Client: The target is a DUF2190 domain-containing protein from Alphaproteobacteria.

Target sequence: MSTLGTIKNFTSAGAIAPYRIVAAGASDGIVKQATAANDKLLGCTGIGRVDTADKRIDVCLDGPQKIEFGGDVEFGDPLTSDADGRAVVAEPAAGANARVVGTALESGGLGVIGDVHIVPSTLQG

Starting minibinder: MSVEEAKQMAKAAKTPAEAMNAMNNMIEQHAKATGQTGEQAVDQFKEEVDAHLDVVDEKEKEMEE

This is the structural model for those sequences.
């Protein structure tokens, strides 16, 4: 039986671009574009987008999906969010925790729409 | 992959994620071929993407019971 991946619908707290990492907003059921590695990373938008708050948006919560890379990424790297919600390698300092949206399923550089196995978690350095 | 092929794959998809991935593949191929970002490519195909998201939403409802 294949992994199916889960997509759920939420309400936006603001604009969210396609292929960006999505984080929990201030209230239950509210989401935002991620802006930092310490955001509560939930998944990504895929092709979905919203231009304002208070709109419904599908968020890909697990499984293989595409996220724009915010820098150089290698196959197998743990990924977190940069300031624009793009995927970058998670590199927590020793003893620190980093939020991880998933694991890279391909290598690529800045701007690549890359495959990511979305498995939200926390990584300790 | 063409837009029409992506639409047919989405309709045949069994899960919302599978449907989403059909359009993702078309958008990625277009962006790569033209040097666009993913956002630029999604904007170019906005009507097709919006219709495709309706298909994803319908499959999401089918999964929720």
């Amino acid at each position: 039986m294949s992994t199916l991946g889960t997509i759920k619908n939420f309400t936006s707290a603001g604009a969210i671009a396609p292929y960006r990492i999505v984080a929990a907003g201030a209230s239950d059921g509210i989401v935002k574009q991620a802006t930092a590695a310490n955001d509560k990373l939930l998944g990504c938008t895929g092709i979905g987008r919203v231009d304002t708050a208070d709109k419904r948006i599908d968020v890909c919560l697990d499984g293989p999906q595409k996220i724009e890379f915010g820098g150089d990424v290698e196959f197998g790297d743990p990924l977190t969010s940069d300031a624009d919600g793009r995927a970058v390698v998670a590199e927590p300092a020793a003893g620190a925790n980093a939020r991880v949206v998933g694991t890279a399923l391909e290598s690529g550089g800045l701007g690549v729409i890359g495959d990511v196995h979305i498995v939200p978690s926390t990584l300790q350095g | 992959m063409s837009v029409e092929e992506a639409k047919q794959m989405a309709k045949a998809a069994k899960t919302p994620a599978e449907a989403m991935n059909a359009m993702n593949n078309m958008i990625e191929q277009h962006a790569k071929a033209t040097g666009q970002t993913g956002e630029q490519a999604v904007d170019q195909f906005k009507e097709e993407v919006d219709a495709h998201l309706d298909v994803v939403d319908e499959k999401e409802k089918e999964m929720e019971e």

Consultant: Every structure and binding effect discussed here is a computed prediction, and none is a measurement.

Client: Give me a call on the binder mutation K14E: keep, cut, or indifferent?

Consultant: Indifferent; predicted binding is flat. Position 14 lies in a binder loop, where neither lysine nor glutamate makes a steady contact with the target, which may be why reversing the charge matters little. The starting design remains the parent sequence, the one to beat.

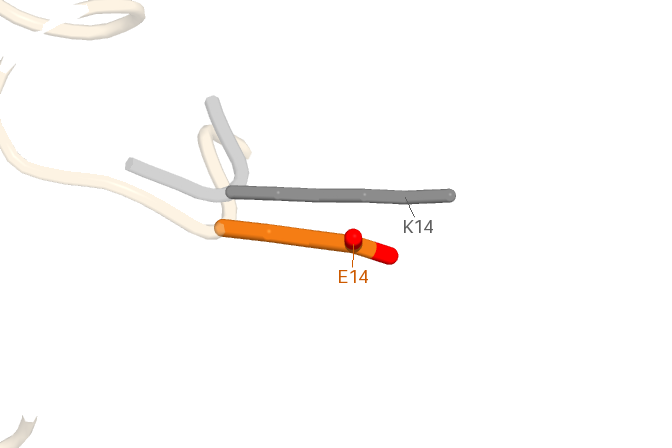
K14E, with no target residue close enough to draw; close-ups show the old side chain in gray, the new in orange and any target residues in blue. These views use one predicted model apiece and draw its polar contacts as dashes; the text follows the consensus of the predictions, so the two can differ.

Client: Does the M26F mutant show enhanced predicted affinity over the parent sequence?

Consultant: No, comparable. Neither side chain at this helix 2 position steadily touches the target. The binder's E39 gains a salt bridge to the target's R20, without apparent benefit, so the parent sequence stays.

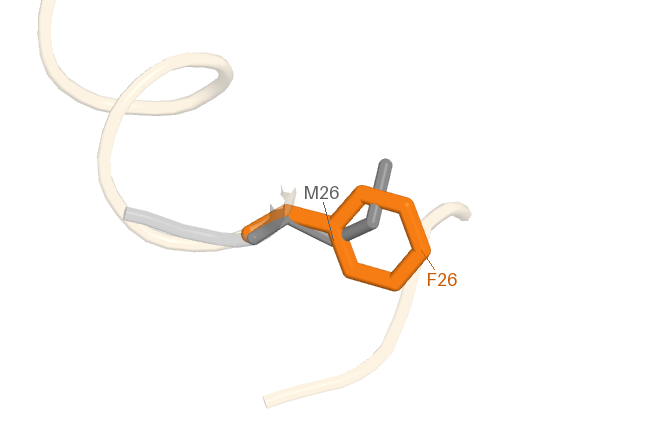
M26F, with no target residue close enough to draw.

Client: What does M20E+V42Q do to binding?

Consultant: It is predicted to weaken binding, so it is dropped. M20 in helix 2 nestles among the target's I7, G46, I47 and C60, while V42 in helix 3 rests against the target's P18. The mutant cannot be placed reliably. Polar groups probably suit these nonpolar surfaces poorly, though I can't divide the blame.

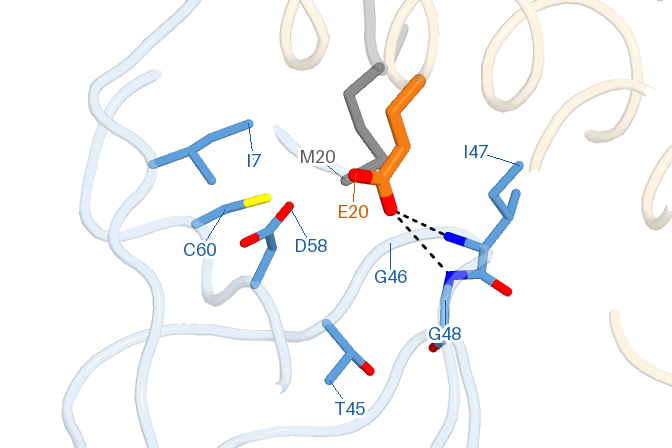
M20E with target residues I7, T45, G46, I47, G48, D58 and C60.

Client: What is your best estimate of whether M20I strengthens, weakens or preserves binding?

Consultant: Weakens, by this prediction, and the bound arrangement becomes uncertain. Isoleucine is still hydrophobic, but it is shorter and branches near the backbone. I infer that the patch around the target's I7 and C60 needs methionine's reach and flexibility. M20 stays.

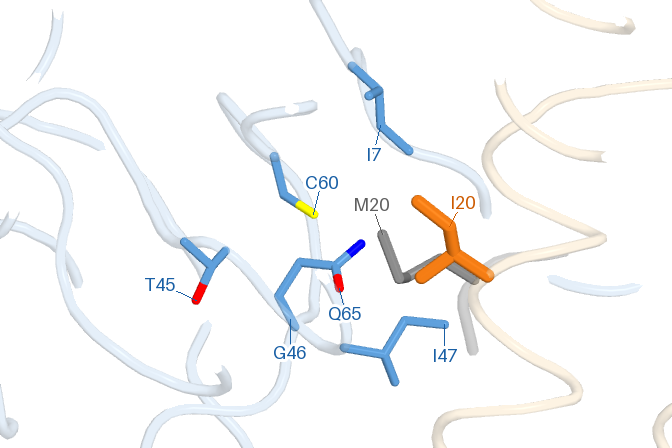
M20I with target residues I7, T45, G46, I47, C60 and Q65.

Client: Where does A31L+D43P stand relative to the parent sequence?

Consultant: Behind it in predicted binding, so it is set aside. A31 in helix 2 only grazes the target's I113, and D43 in helix 3 forms a salt bridge with the target's R49. No dependable complex emerges for the mutant. Proline removes that charge and may disrupt the helix, but the larger leucine could also contribute.

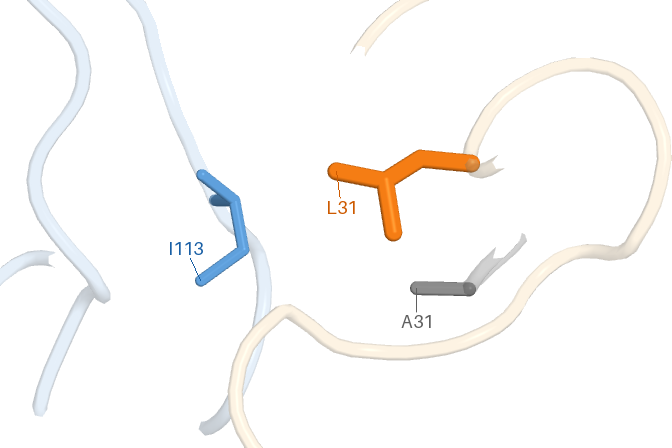
A31L with target residue I113.

Client: Would you expect T15R+D43P to loosen the binder's hold?

Consultant: Yes, the modelled hold loosens, and the parent sequence stands. The binder's loop residue T15 just brushes the target's L4, and the mutant has no clear placement. This pair and the previous one share D43P, which casts suspicion on proline without isolating its effect.

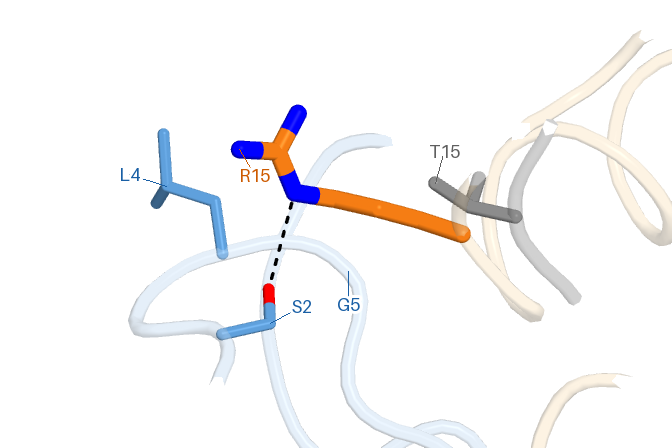
T15R with target residues S2, L4 and G5.

Client: Give me a call on A17I+H52Y+L53P: keep, cut, or indifferent?

Consultant: Cut; predicted binding worsens. A17 in helix 2 lies against the target's G5. In helix 3, H52 and L53 meet the target's I47, and L53 also reaches its G48. The mutant's contacts are uncertain, so crowding by larger side chains and helix distortion by proline are both plausible.

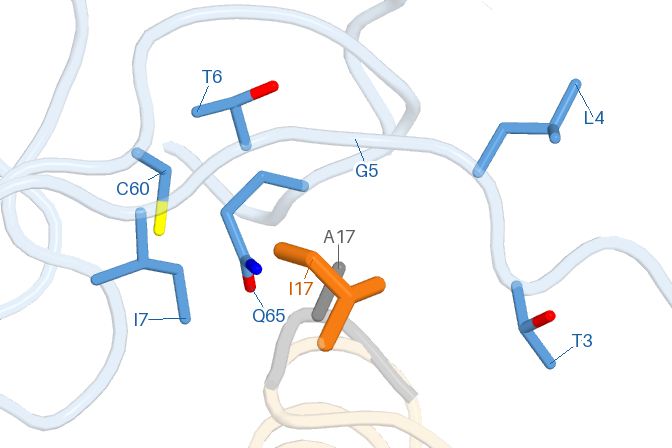
A17I with target residues T3, L4, G5, T6, I7, C60 and Q65.

Client: Does D57E+E60K show enhanced predicted affinity over the parent sequence?

Consultant: No, comparable, so it isn't adopted. Both helix 3 acids sit near the target's negatively charged D58. E57 keeps that mismatch, whereas K60 forms a salt bridge to it and still touches the target's I7. However, the binder's E64 loses its bridge to the target's K8, which may offset the gain.

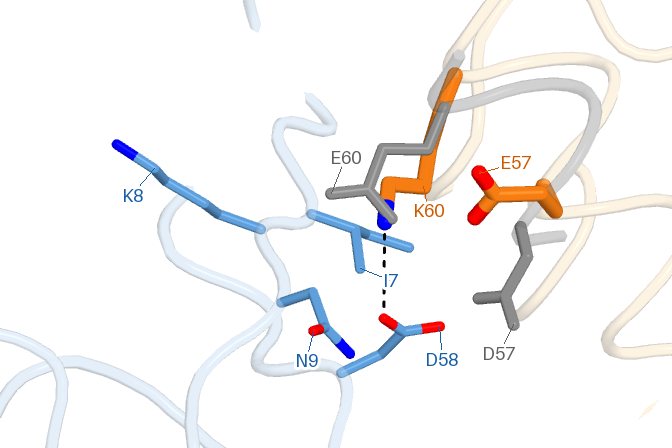
E60K and D57E with target residues I7, K8, N9 and D58.

Client: What does E28D+E64A do to binding?

Consultant: Nothing notable; computed binding holds steady. In helix 2, the shorter D28 keeps the salt bridge to the target's K66, settles against that residue and no longer sits near the target's acidic E106. In helix 3, A64 gives up the bridge to the target's K8. These effects may cancel, and the parent sequence is unchanged.

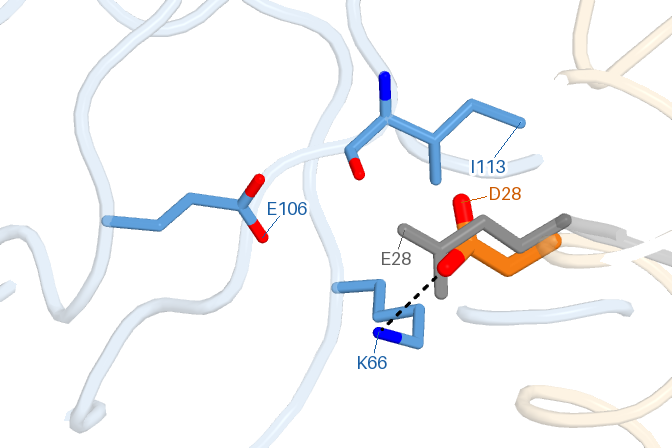
E28D with target residues K66, E106 and I113.

Client: Could you estimate whether Q36M+D57E+E60M strengthens, weakens or preserves binding?

Consultant: Strengthens, by this prediction, and the mutant becomes the parent sequence. E60 touches the target's I7 but puts a like charge beside its D58. The neutral M60 lies against both and also reaches the target's K8. E57 now touches D58 despite their shared charge, while loop position 36 has no steady contact either way. Trading repulsion for packing is a plausible reason, though no single mutation can take the credit.

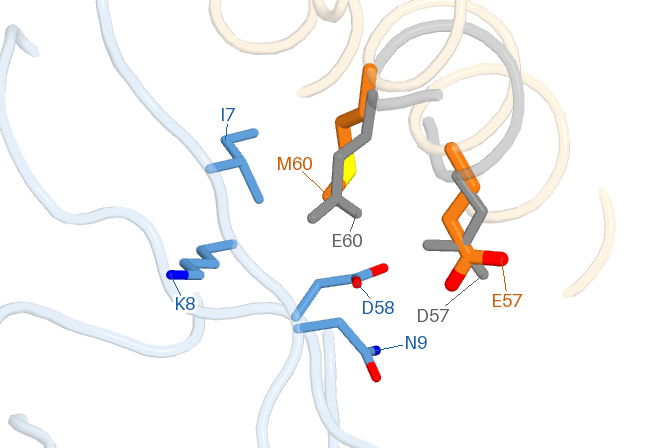
E60M and D57E with target residues I7, K8, N9 and D58.

Client: Where does K14N+E39L stand relative to the parent sequence?

Consultant: Behind it in predicted binding, so neither mutation is kept. Binder position 14 still makes no steady contact. In helix 3, L39 retains E39's contact with the target's P18 but cannot form its salt bridge to the target's R49. The target's Y19 also gains packing from the binder's V42 and loses it from N24. The missing charge pair is the likeliest cost.

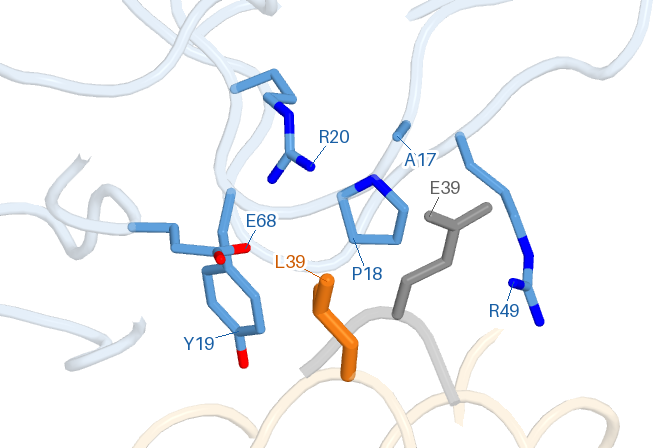
E39L with target residues A17, P18, Y19, R20, R49 and E68.

Client: Would you expect A17N+G38F to loosen the hold?

Consultant: Yes, the predicted hold loosens greatly, and the pair is discarded. The binder's A17 fits against the target's G5, and G38 in helix 3 skims the target's Y19 and I113. Both tiny residues grow, and no reliable complex results. There may be too little room at either site or both.

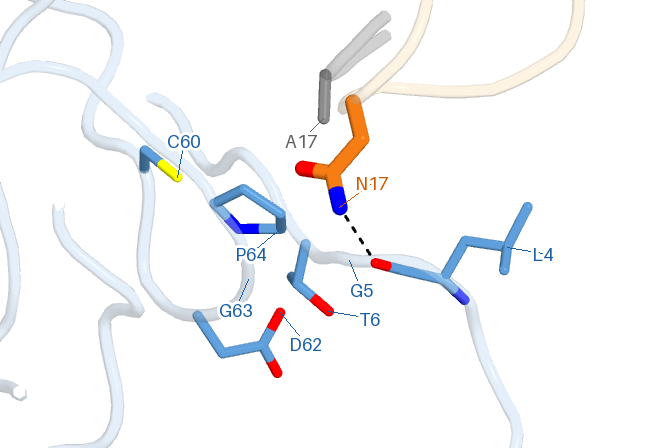
A17N with target residues L4, G5, T6, C60, D62, G63 and P64.

Client: Your call on A22R: keep, cut, or indifferent?

Consultant: Keep; predicted binding improves, so R22 joins the parent sequence. Neither residue at this helix 2 position steadily contacts the target, and the binder's P16 and H52 lose touch with the target's I7 and I47, respectively. The contacts don't explain this gain.

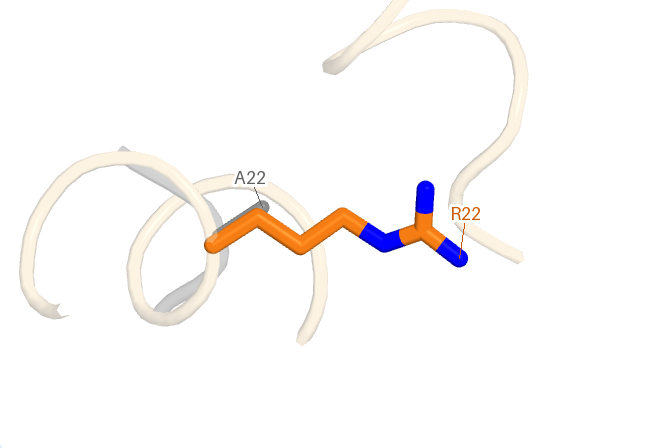
A22R, with no target residue close enough to draw.

Client: Does M23F+L53I show enhanced predicted affinity over the parent sequence?

Consultant: No, diminished, so M23 in helix 2 and L53 in helix 3 stay. Both positions touch the target's I47 before and after, and the binder's H52 even regains that contact. The contacts alone don't account for the loss, though a rigid ring or altered branching may fit less well.

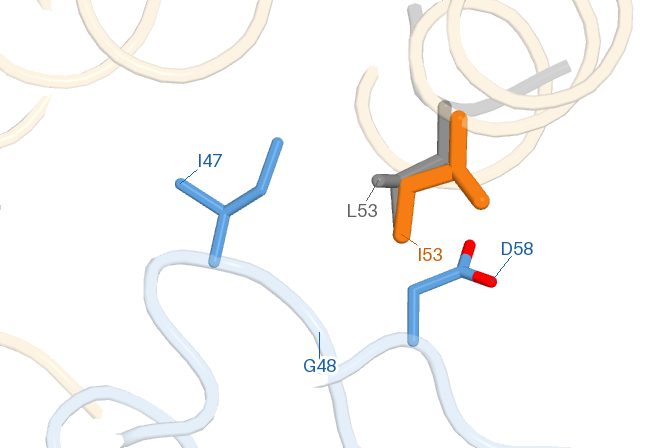
L53I with target residues I47, G48 and D58.

Client: What does K14E+M26F do to binding?

Consultant: It strengthens predicted binding, and both mutations enter the parent sequence. Neither the loop position nor the helix 2 position shows a steady target contact in this comparison, so the cause is unclear. Each is neutral alone in the starting design, which suggests that the pairing or the changed background matters.

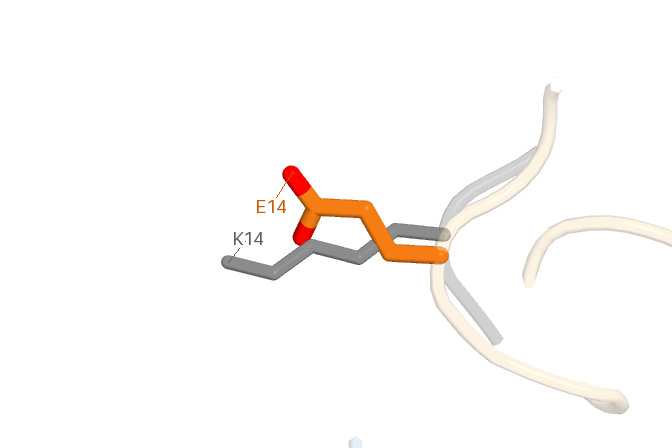
K14E, with no target residue near enough to be shown.

Client: What is your estimate for I27Y: does it strengthen, weaken or preserve binding?

Consultant: Weakens, by this prediction, so I27 stays. This helix 2 isoleucine leans on the target's Y19, whereas tyrosine meets the target's I47 instead. The binder's M20 loses its own contact with I47, and E28 loses its bridge to the target's K66. The binder's N24 rearranges its hydrogen bonds and N21 gains one to the target's Q65, but these apparently can't repay the disruption from the larger ring.

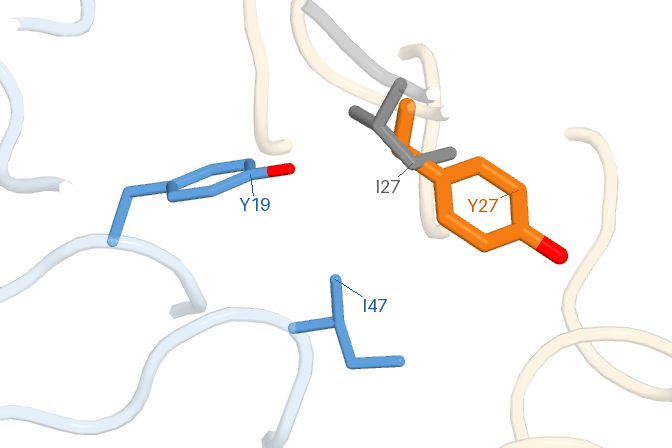
I27Y with target residues Y19 and I47.

Client: Where does E28D+K46D stand relative to the parent sequence?

Consultant: Ahead in predicted binding, and it becomes the parent sequence. D28 again pairs closely with the target's K66 while avoiding its E106. In helix 3, K46 has no steady contact, but D46 forms a salt bridge and a backbone hydrogen bond with the target's R49. That arginine changes binder partners, leaving E39 and D43, pairing with D50 and resting against V42 and V49. The new acidic cradle probably helps, although neither mutation appears alone.

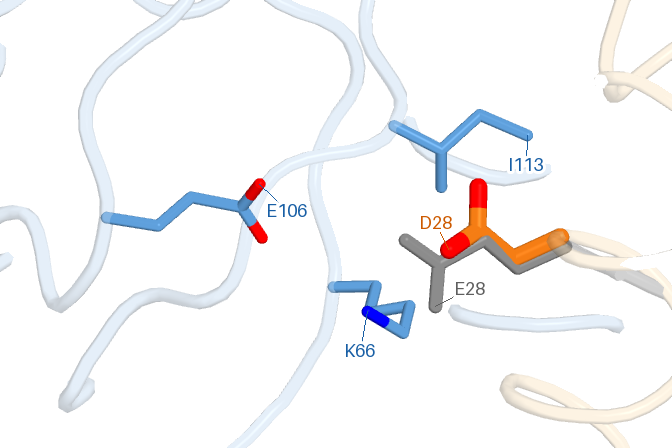
E28D with target residues K66, E106 and I113.

Client: Would you expect E39Y+L53Y to loosen the hold?

Consultant: Yes, the modelled hold loosens sharply, so the parent sequence stands. In helix 3, E39 touches the target's P18 and now pairs with its R20, while L53 covers the target's I47. The mutant has no trustworthy bound structure. Lost charge, added bulk or both could be responsible.

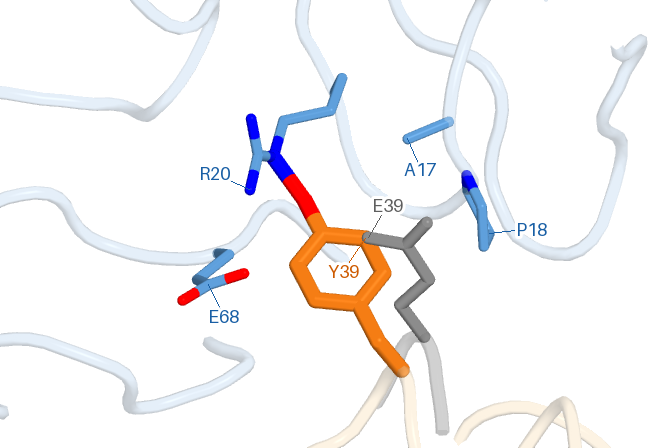
E39Y with target residues A17, P18, R20 and E68.

Client: Which design is best overall?

Consultant: The one carrying K14E+A22R+M26F+E28D+Q36M+K46D+D57E+E60M. It is predicted to bind far better than the start, and its interface is modelled with confidence.

Final sequence: MSVEEAKQMAKAAETPAEAMNRMNNFIDQHAKATGMTGEQAVDQFDEEVDAHLDVVEEKMKEMEE

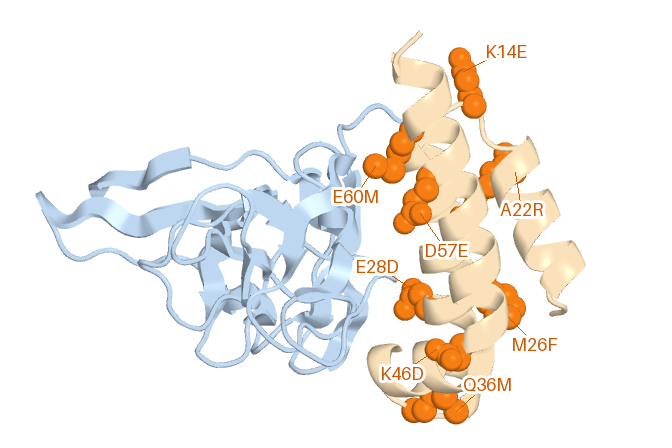
The whole final complex, with the target in pale blue, the binder in pale orange and side chains that differ from the start as orange spheres.

Client: So what does this target want from a binder?

Consultant: The predictions favor a closely fitted nonpolar center. That means a flexible M20 against the target's I7, I47 and C60, with the binder's M23, V49 and L53 also around I47. The binder's I27 and hydrogen-bonding N24 engage the target's Y19, a small A17 suits the target's G5, and a neutral M60 spans the target's I7, K8 and D58.

Around that center, they favor acids facing the target's basic residues: D28 for K66, E39 for R20, and D46 and D50 for R49. They also favor the binder's R22 and the E14 and F26 pair, for unclear reasons, although E14 touches the target's S2 in the final model.

They disfavor isoleucine at binder position 20 and tyrosine at 27. Less certainly, because these mutations come in combinations, they disfavor proline in helix 3, polar replacements at 20 and 42, larger residues at 17 and 38, aromatic rings at 23 and 53, and loss of the acid at 39.